# Mutational analysis of a minibinder against a bacterial aminotransferase

The site posed a mixed chemical problem: a binder had to satisfy the backbone of a β-strand, cover hydrophobic side chains on a neighbouring helix and loops, and accommodate several charges around them. The target was a bacterial pyridoxal phosphate-dependent enzyme of the aminotransferase class III fold, possibly a single domain of it. Nothing was measured in the laboratory; all structures and outcomes were computed.

Target sequence: HVFFSDSGSTAVEVALKMALGYWHNRALDGLGKARSRILVLEHSYHGDTIGAMSIGERGVYNAAWTPLLFDVGTIPFPHPGREQETLAALETACADHPAAFIVEPLILGAGGMLIYPPHVLRAMADICARHDVLFIADEVMTGWGRTGTLFACEQAGVVPDIMAVAK

Starting 74-residue minibinder: GDHEYAIIVRPARRMAKKGSNRWLKIWLAMLKEQYEELEEDLEEEDDEEDREMLEELLELVKENIEELKEALNQ

Co-folded model of the target and the binder:
């Protein structure tokens, strides 16, 4: 059994704190209800700290920590020819007013380099924007110029609300 | 890795027109801390490509701090 610890777990943990804190403090100010549900993409990997592990794919590798992992909403990965299933699921989930959707833009590295096109990333970001759901880009693997631009979101014309970056 | 950042991007997009802005003060404090960390990392970084990327991140965070300060009338 092997755990892959990467340098991005802290950035991801802080991004989650920013998102939950945003909604908590707006609720304290009377500007709406608190939101706490985090949406993730199927097959995601965001690191090995407890919060980052909670938002990644669950399986044998992390079962021992289940009592510490918080619940998330999982959106199907946009496989070729099934992108509309993903968008419909995300639309439905966002209507329940989650706090945020966190996604690795364009490429999910863990589990075999799953990729999806920029127009799908843009459509997912647009859905989040229409429902006032925070959009978090996990640029840990895709940032720092690794995809040909400083951030992968640039290739889709997407501006996230929060970015996690690591080198 | 020693360079880990969570960056709020375009915080003005999330602002209410007027009212209590407790969340803005918290995000501002977090960004100011990250700005200081970015400055320290830039001072210690020798690689030209990494320095350029740190400078772009520093400018992004600075712009976001300025937007939050303006919203808070600072």

Each mutant was compared with the parent sequence, meaning the best design up to that point. Mutated residues always belong to the binder, and their contact partners to the target.

## I8L + R22H + M30L + E56D

Strand residue Ile8 and helical Met30 lay against target Met18, Arg22 formed a salt bridge with target Asp29, and Glu56 touched target Leu150. The mutant's predicted affinity came out behind the parent's. Leu8 and Asp56 kept their partners, but Leu30 lost Met18 and His22 merely touched Asp29. Reduced hydrophobic cover and the missing ion pair may both have mattered.

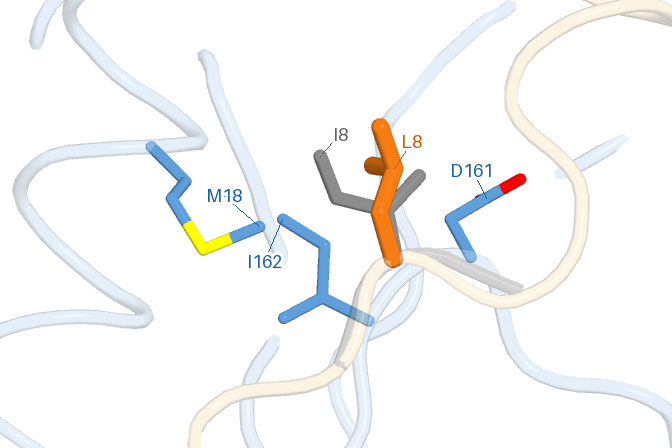
I8L beside target Met18, Asp161 and Ile162, with the old side chain gray, the new one orange and target residues blue. Each close-up shows one of several predicted models, with close polar atoms joined by dashes; the text counts only contacts that most of the models share.

## H3I + E4M + S20P + L57I

Among the loop residues, His3 made a backbone hydrogen bond with target Lys167, Glu4 bonded to Thr10 and Ala11, and Ser20 to Asp29. Helical Leu57 touched target Trp144 and Phe151. In the model, this looked like a step backward. Ile57 retained its packing and Ile3 rested on Lys167, but Met4 and Pro20 disengaged. Removing several polar contacts together was a plausible cause.

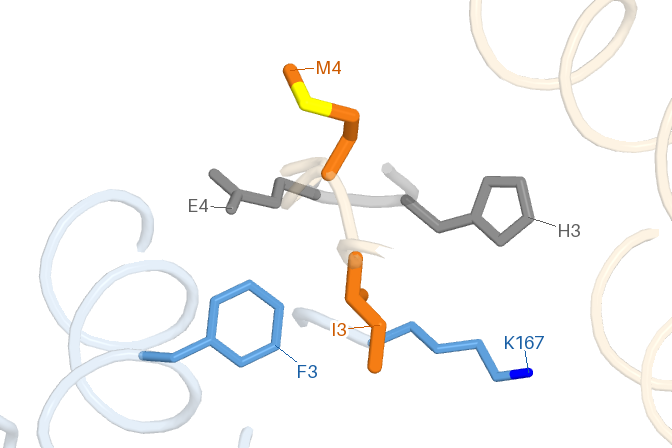
E4M and H3I near target Phe3 and Lys167, with the old binder laid onto the new pose.

## Y5F + D50E + E56L

Tyr5 touched target Trp144 and paired with the Val165 backbone. On the third helix, Asp50 bonded to target Trp144 and Lys167, and Glu56 touched Leu150. The predicted hold was neither firmer nor looser than the parent's. Phe5 and Glu50 only grazed the target, while Leu56 stayed on Leu150. The lost bonds were apparently dispensable or offset by new packing, such as binder Met15 on target Tyr22.

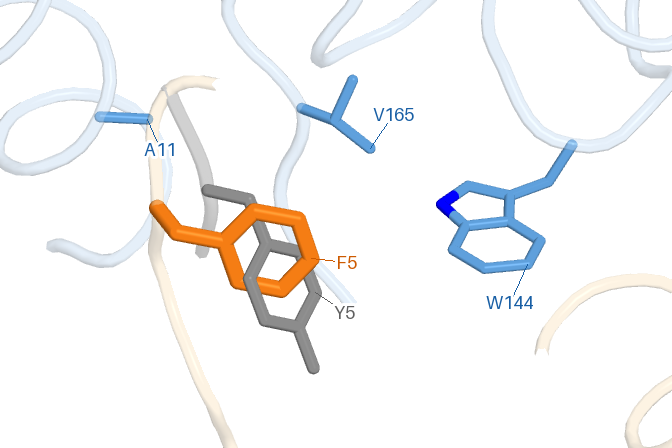
Y5F beside target Ala11, Trp144 and Val165.

## N21L + R22E + M30I + E56D

On the second helix, Asn21 grazed target Asp29, Arg22 paired with it, and Met30 covered Met18; farther along, Glu56 touched Leu150. This mutant was predicted to bind worse than the parent. Leu21 and Glu22 found no lasting partner, Ile30 scarcely reached Met18, and Asp56 kept its contact. Placing a carboxylate near Asp29 probably contributed.

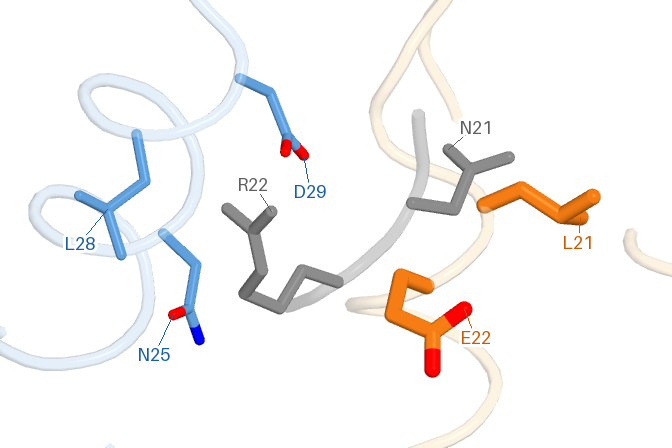
R22E and N21L near target Asn25, Leu28 and Asp29.

## A6G + R13L + A16K + R22V

Loop residue Ala6 nestled against target Val14, Ala15 and Met18. Helical Arg13 and Arg22 paired with target Asp161 and Asp29, respectively, while Ala16 brushed Arg26 and Leu31. Predicted affinity diminished relative to the parent. Gly6 made only glancing contacts, Leu13 and Lys16 made no stable ones, and Val22 touched Asn25. Losing a buried methyl group and two salt bridges likely accounted for the decline.

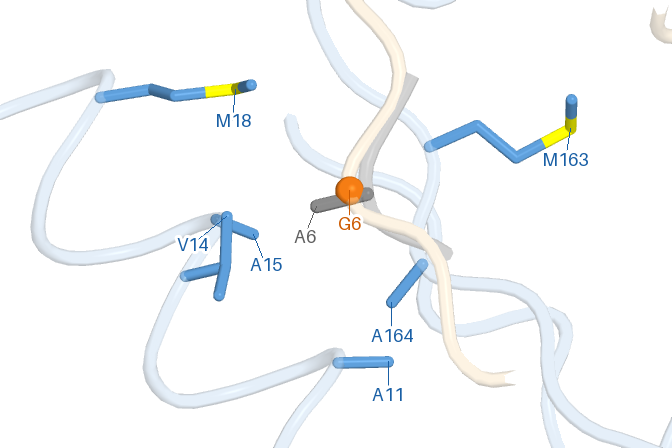
A6G among target Ala11, Val14, Ala15, Met18, Met163 and Ala164.

## S20I + R22Y + W27V + E56Y

Ser20 and Arg22 both engaged target Asp29, helical Trp27 covered Met18 and Tyr22, and Glu56 touched Leu150. Computed affinity fell far behind the parent's. No reliable pose emerged, so contacts could not explain the result, although neither replacement near Asp29 could complement its charge.

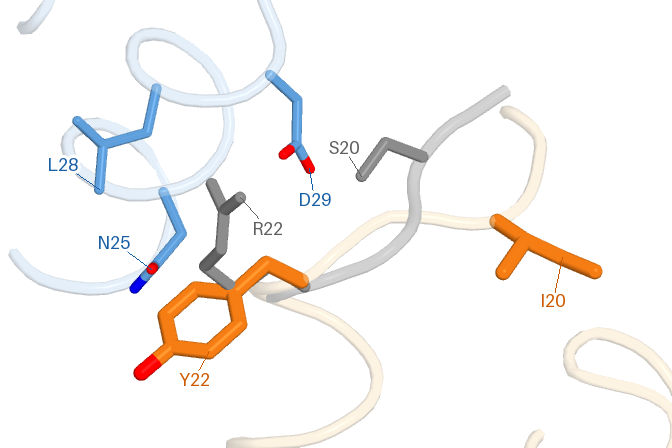
S20I and R22Y near target Asn25, Leu28 and Asp29, with the mutant laid onto the earlier pose.

## R14Q + R22V + E56K

Arg14, on the first helix, bridged target Asp132 and Asp161 and also contacted Tyr22, Val133 and Leu134. Arg22 paired with target Asp29, and Glu56 touched Leu150. The prediction suggested a setback. Gln14 retained Leu134 and a hydrogen bond to Asp161, Val22 barely reached Asn25, and Lys56 stayed on Leu150. Neutral side chains seemed poor substitutes for arginines facing aspartates.

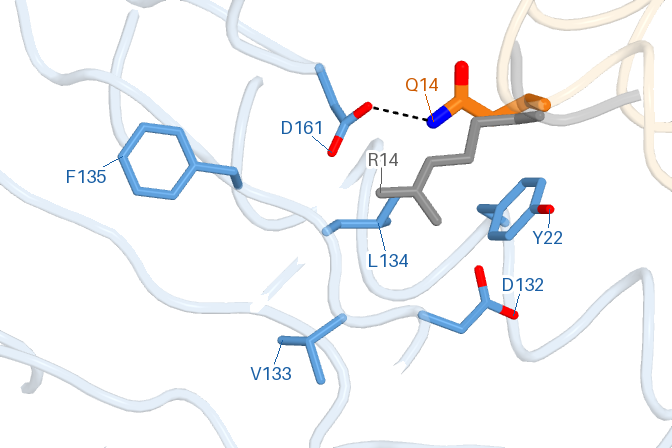
R14Q beside target Tyr22, Asp132, Val133, Leu134 and Asp161.

## E4Q + I7L + M53Y

Glu4 bonded to target Thr10 and Ala11, strand residue Ile7 paired with the Met163 backbone, and helical Met53 touched Trp144 and Leu150. The modelled hold was firmer than the parent's. Gln4 exchanged its hydrogen bonds for packing on target Ser7 and Thr10, Leu7 preserved the strand pairing, and Tyr53 spread across Gly143, Trp144, Leu150 and Phe151. An aromatic ring plausibly suited this hydrophobic patch, though its contribution was not isolated. All three mutations entered the parent sequence.

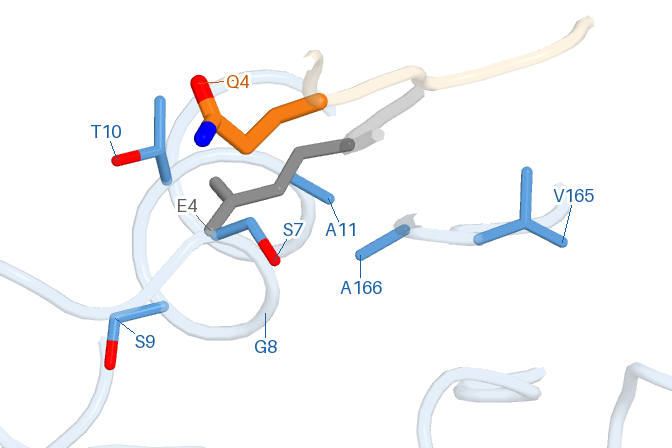
E4Q near target Ser7, Gly8, Thr10 and Ala11.

## Y5M + R22N + L57F

In the new parent, Tyr5 paired with target Val165, Arg22 engaged Asn25, Leu28 and Asp29, and Leu57 touched Phe151 and Val165. The mutant was predicted to bind much worse. Met5 preserved the backbone bond, but Asn22 lost all three partners. Phe57 added target Trp144 while binder Tyr53 lost Gly143 and Phe151, suggesting that the two rings competed for space.

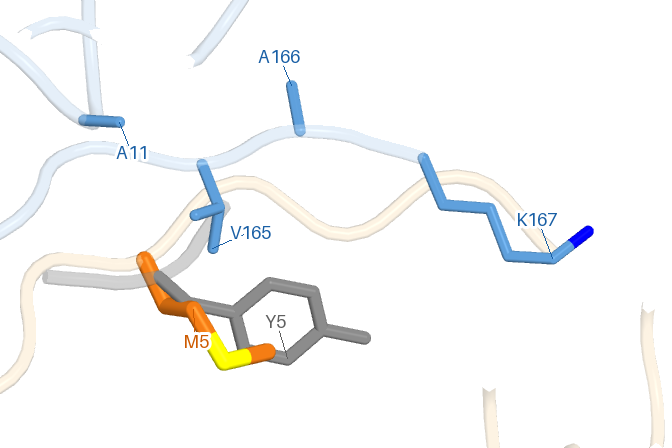
Y5M beside target Ala11, Val165, Ala166 and Lys167.

## V9E + R14E + L68I

Strand residue Val9 touched target Val159 and Met163 and paired with the Asp161 backbone. Arg14 bridged target Asp132 and Asp161, whereas Leu68 lay outside the interface. Expected affinity dropped sharply from the parent's. The complex could not be modelled with confidence, but repulsion between two new glutamates and the target's aspartates was a reasonable explanation.

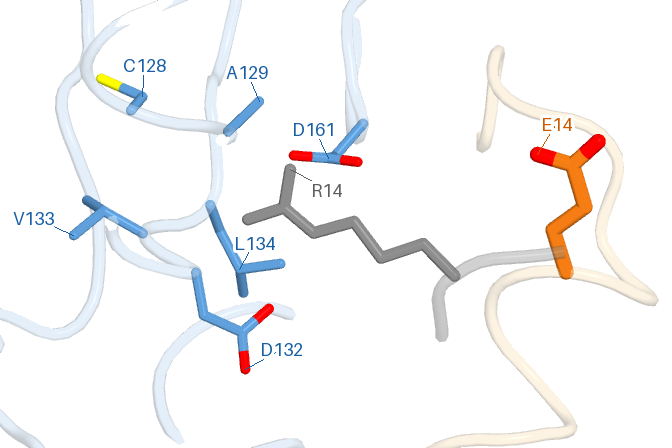
R14E near target Asp132, Val133, Leu134 and Asp161.

## Y5D + N21F + Y53D

Tyr5 paired with target Val165, Asn21 grazed Asp29, and Tyr53 covered the patch around Trp144. In predicted affinity, the mutant trailed the parent. Asp5 moved to target Ala166 and Lys167, Phe21 remained peripheral, and Asp53 reached only Trp144 and Leu150. A small, charged side chain probably suited that greasy surface poorly.

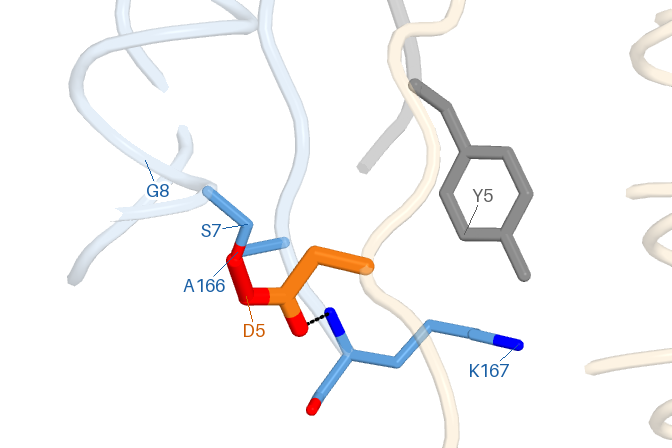
Y5D near target Ser7, Gly8, Ala166 and Lys167, with the old binder laid onto the new pose.

## R14Y + M15L + R22K + E45H

Arg14 bridged target Asp132 and Asp161, and adjacent Met15 touched Tyr22, Leu134 and Asp161. Arg22 paired with target Asp29, and loop residue Glu45 with Lys167. Computationally, this appeared to be a step down. Tyr14 only skimmed the aspartates, and the other replacements lost steady contact. Lys22 kept the charge without the salt bridge, hinting that arginine's reach and hydrogen-bonding geometry also mattered.

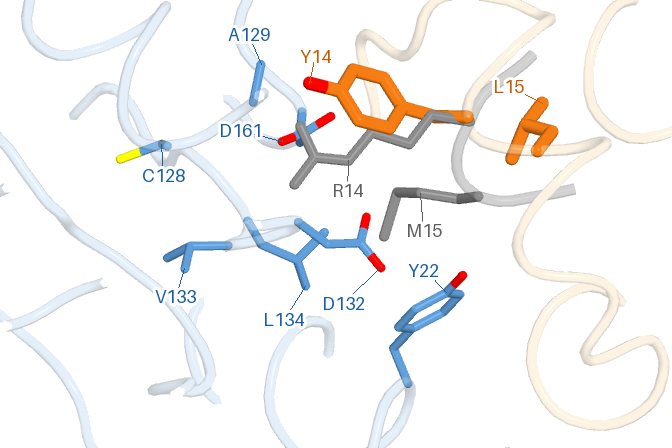
R14Y and M15L near target Tyr22, Asp132, Leu134 and Asp161.

## Y5S + A6R + K18E

Tyr5 paired with target Val165, Ala6 touched Val14 and Ala15, and helical Lys18 bonded to Arg26 and Asp132. The predicted hold was looser than the parent's. The binder shifted, its Ser5 pairing with the target's own Ser5 and its Arg6 making only slight contacts. Glu18 kept the bond to Arg26 but approached Asp132, so charge repulsion may have compounded a poor fit of the bulky Arg6.

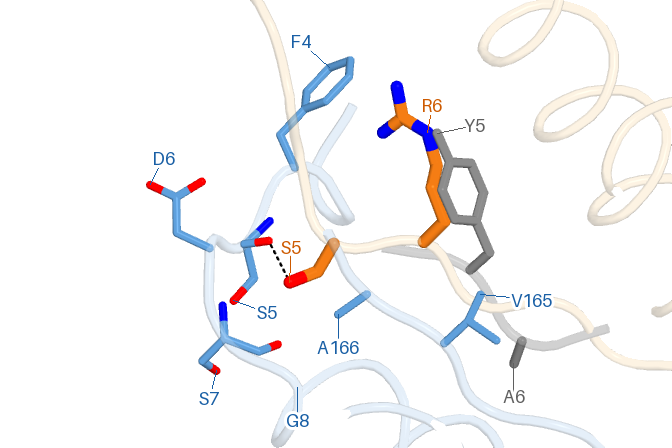
Y5S and A6R near target Phe4, Ser5, Val165 and Ala166, with the old binder laid onto the new pose.

## I8H + E45K + Y53L + L54T

Ile8 brushed target Asp161, Glu45 paired with Lys167, Tyr53 covered the Trp144 patch, and Leu54 touched Trp144 itself. The mutant was computed to bind far worse than the parent, with no dependable pose. Smaller side chains over that patch and a lysine facing Lys167 were possible causes.

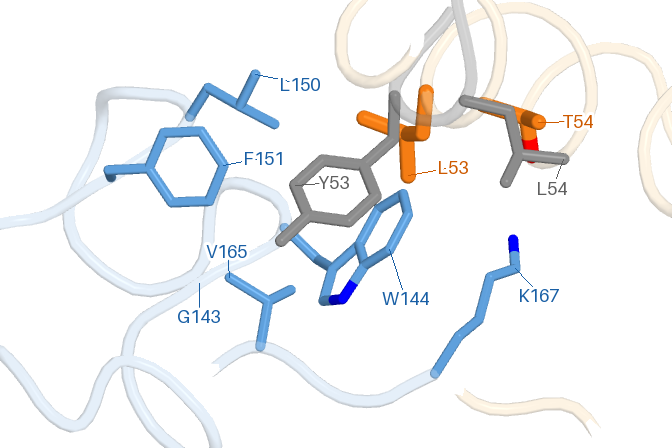
Y53L and L54T near target Gly143, Trp144, Leu150 and Phe151.

## Q4L + G19F + R22Q + W23L

Gln4 touched target Ser7 and Thr10, loop residue Gly19 grazed Tyr22, and Arg22 engaged Asn25, Leu28 and Asp29. Trp23 lay along target Met18, Gly21, Tyr22 and Asn25, donating a hydrogen bond to the Met18 backbone. Predicted affinity was greatly diminished, and the binder's placement became uncertain. Leucine could supply neither the breadth nor the hydrogen bond of the indole, which may have contributed.

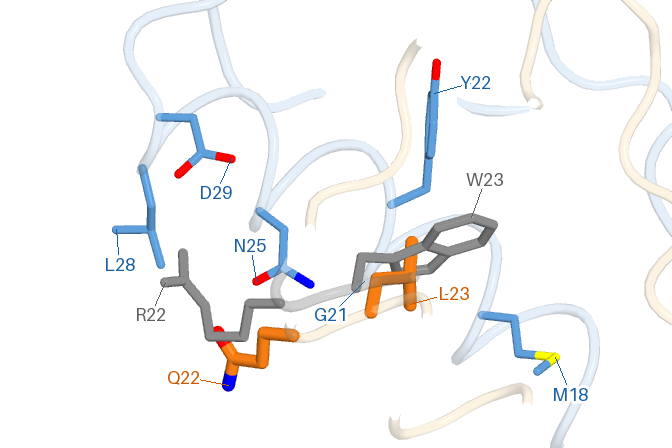
W23L and R22Q beside target Met18, Gly21, Tyr22, Asn25, Leu28 and Asp29.

## L7M + R10E + E56D

On the strand, Leu7 paired with the backbone of target Met163 and Arg10 touched Val159; on the third helix, Glu56 touched Leu150. Modelled affinity came out well behind the parent's. Met7 touched Met163 without the backbone bond, Glu10 hovered near Val159 and Asp161, and Asp56 stayed on Leu150. Weakened strand pairing and added negative charge near Asp161 were likely contributors.

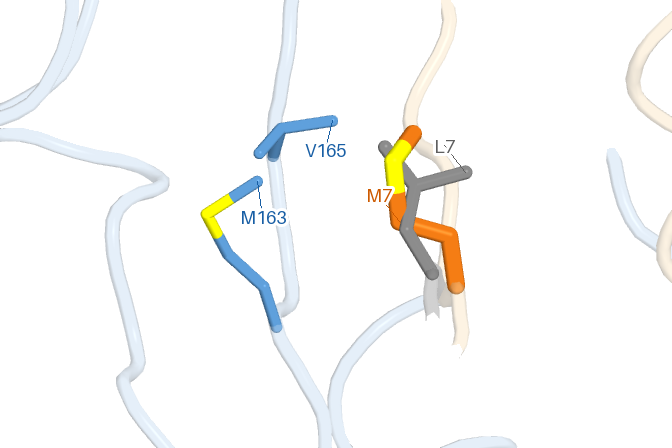
L7M beside target Met163 and Val165.

## H3G + A6V + I26W + W27V

His3 paired with the backbone of target Lys167, and Ala6 touched Val14 and Ala15. On the second helix, Ile26 grazed target Met18, while Trp27 covered Met18 and Ile162. In the prediction, this looked like a large improvement, and all four mutations entered the parent sequence.

The binder's strand slid by three residues: Gly3 disengaged, Val6 took over target Lys167, Ile8 paired with Val165, and Val9 packed on Ala11. Trp26 now covered target Lys17 and Met18, with Val27 still touching Met18. Valine's preference for strands and the relocated indole may have favored this register. W27V had also appeared in a mutant predicted to bind far worse, so any benefit from it probably depended on context.

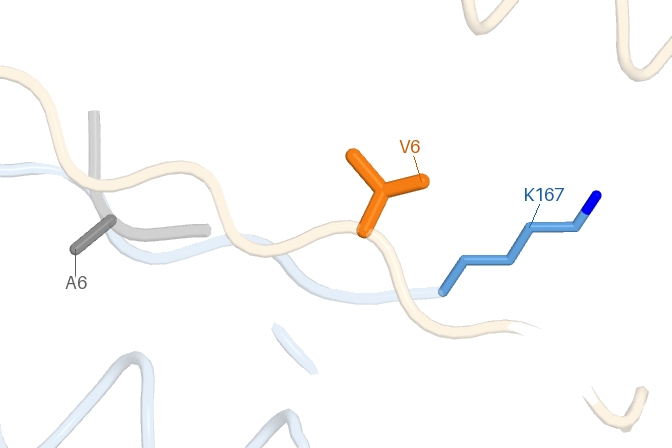
A6V beside target Lys167, with the old binder laid onto the new pose.

## D2Y + M15Y + R22L + D50N

Asp2 had no steady partner, while Met15 sat among target Tyr22, Leu134, Asp161 and Ile162. Arg22 engaged target Asn25, Leu28 and Asp29, and Asp50 paired with Lys167. The predicted hold was much looser than the parent's. The pose shifted and Tyr2 reached target Val14, but Tyr15 and Leu22 kept only marginal contacts, Asn50 disengaged, and Val6 lost its backbone bond. The ring at position 15 may have fitted poorly, and two salt bridges were also gone.

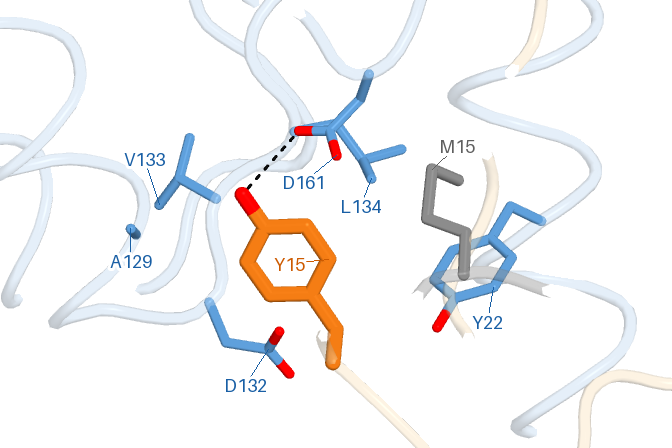
M15Y near target Tyr22, Asp132, Leu134 and Asp161, with the old binder laid onto the new pose.

## What the predictions favored at this site

The best design carried H3G + E4Q + A6V + I7L + I26W + W27V + M53Y. It was modelled with confidence and predicted to bind far better than the starting design.

Final sequence: GDGQYVLIVRPARRMAKKGSNRWLKWVLAMLKEQYEELEEDLEEEDDEEDREYLEELLELVKENIEELKEALNQ

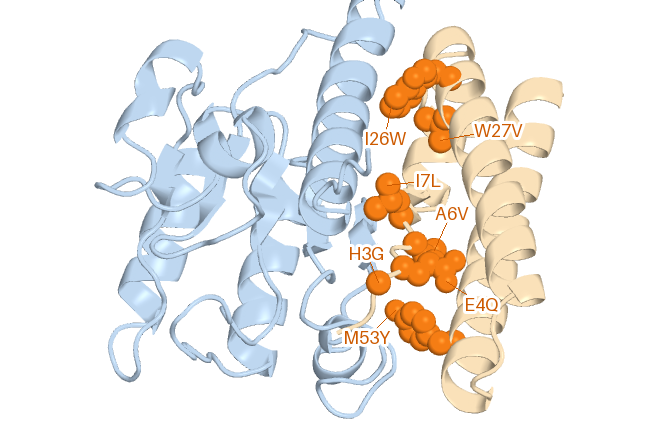
The whole final complex, with the target pale blue, the binder pale orange and side chains that differ from the start as orange spheres.

Because mutations came in groups, individual preferences remained inferences. The predictions favored an extended binder segment whose positions 6, 8, 10 and 12 paired with the backbones of target Lys167, Val165, Met163 and Asp161. Aliphatic Leu7 and Val9 faced the adjacent target helix, which binder Trp23, Trp26, Val27 and Met30 also covered between Val14 and Asn25. A flexible methionine suited binder position 15, beside target Tyr22 and Leu134. The patch of target Trp144, Leu150 and Phe151 favored an aromatic residue at binder position 53 supported by leucines at 54, 57 and 60.

Around these surfaces, the predictions favored complementary charges: binder Arg14 against target Asp132 and Asp161, Arg22 against Asp29, and Glu45 and Asp50 near Lys167. Every mutant that replaced either arginine was predicted to bind worse. The changes to avoid appeared to be losing those arginines, placing carboxylates near the target's aspartates, shrinking binder Trp23 or Tyr53, and crowding Tyr53 with a second ring.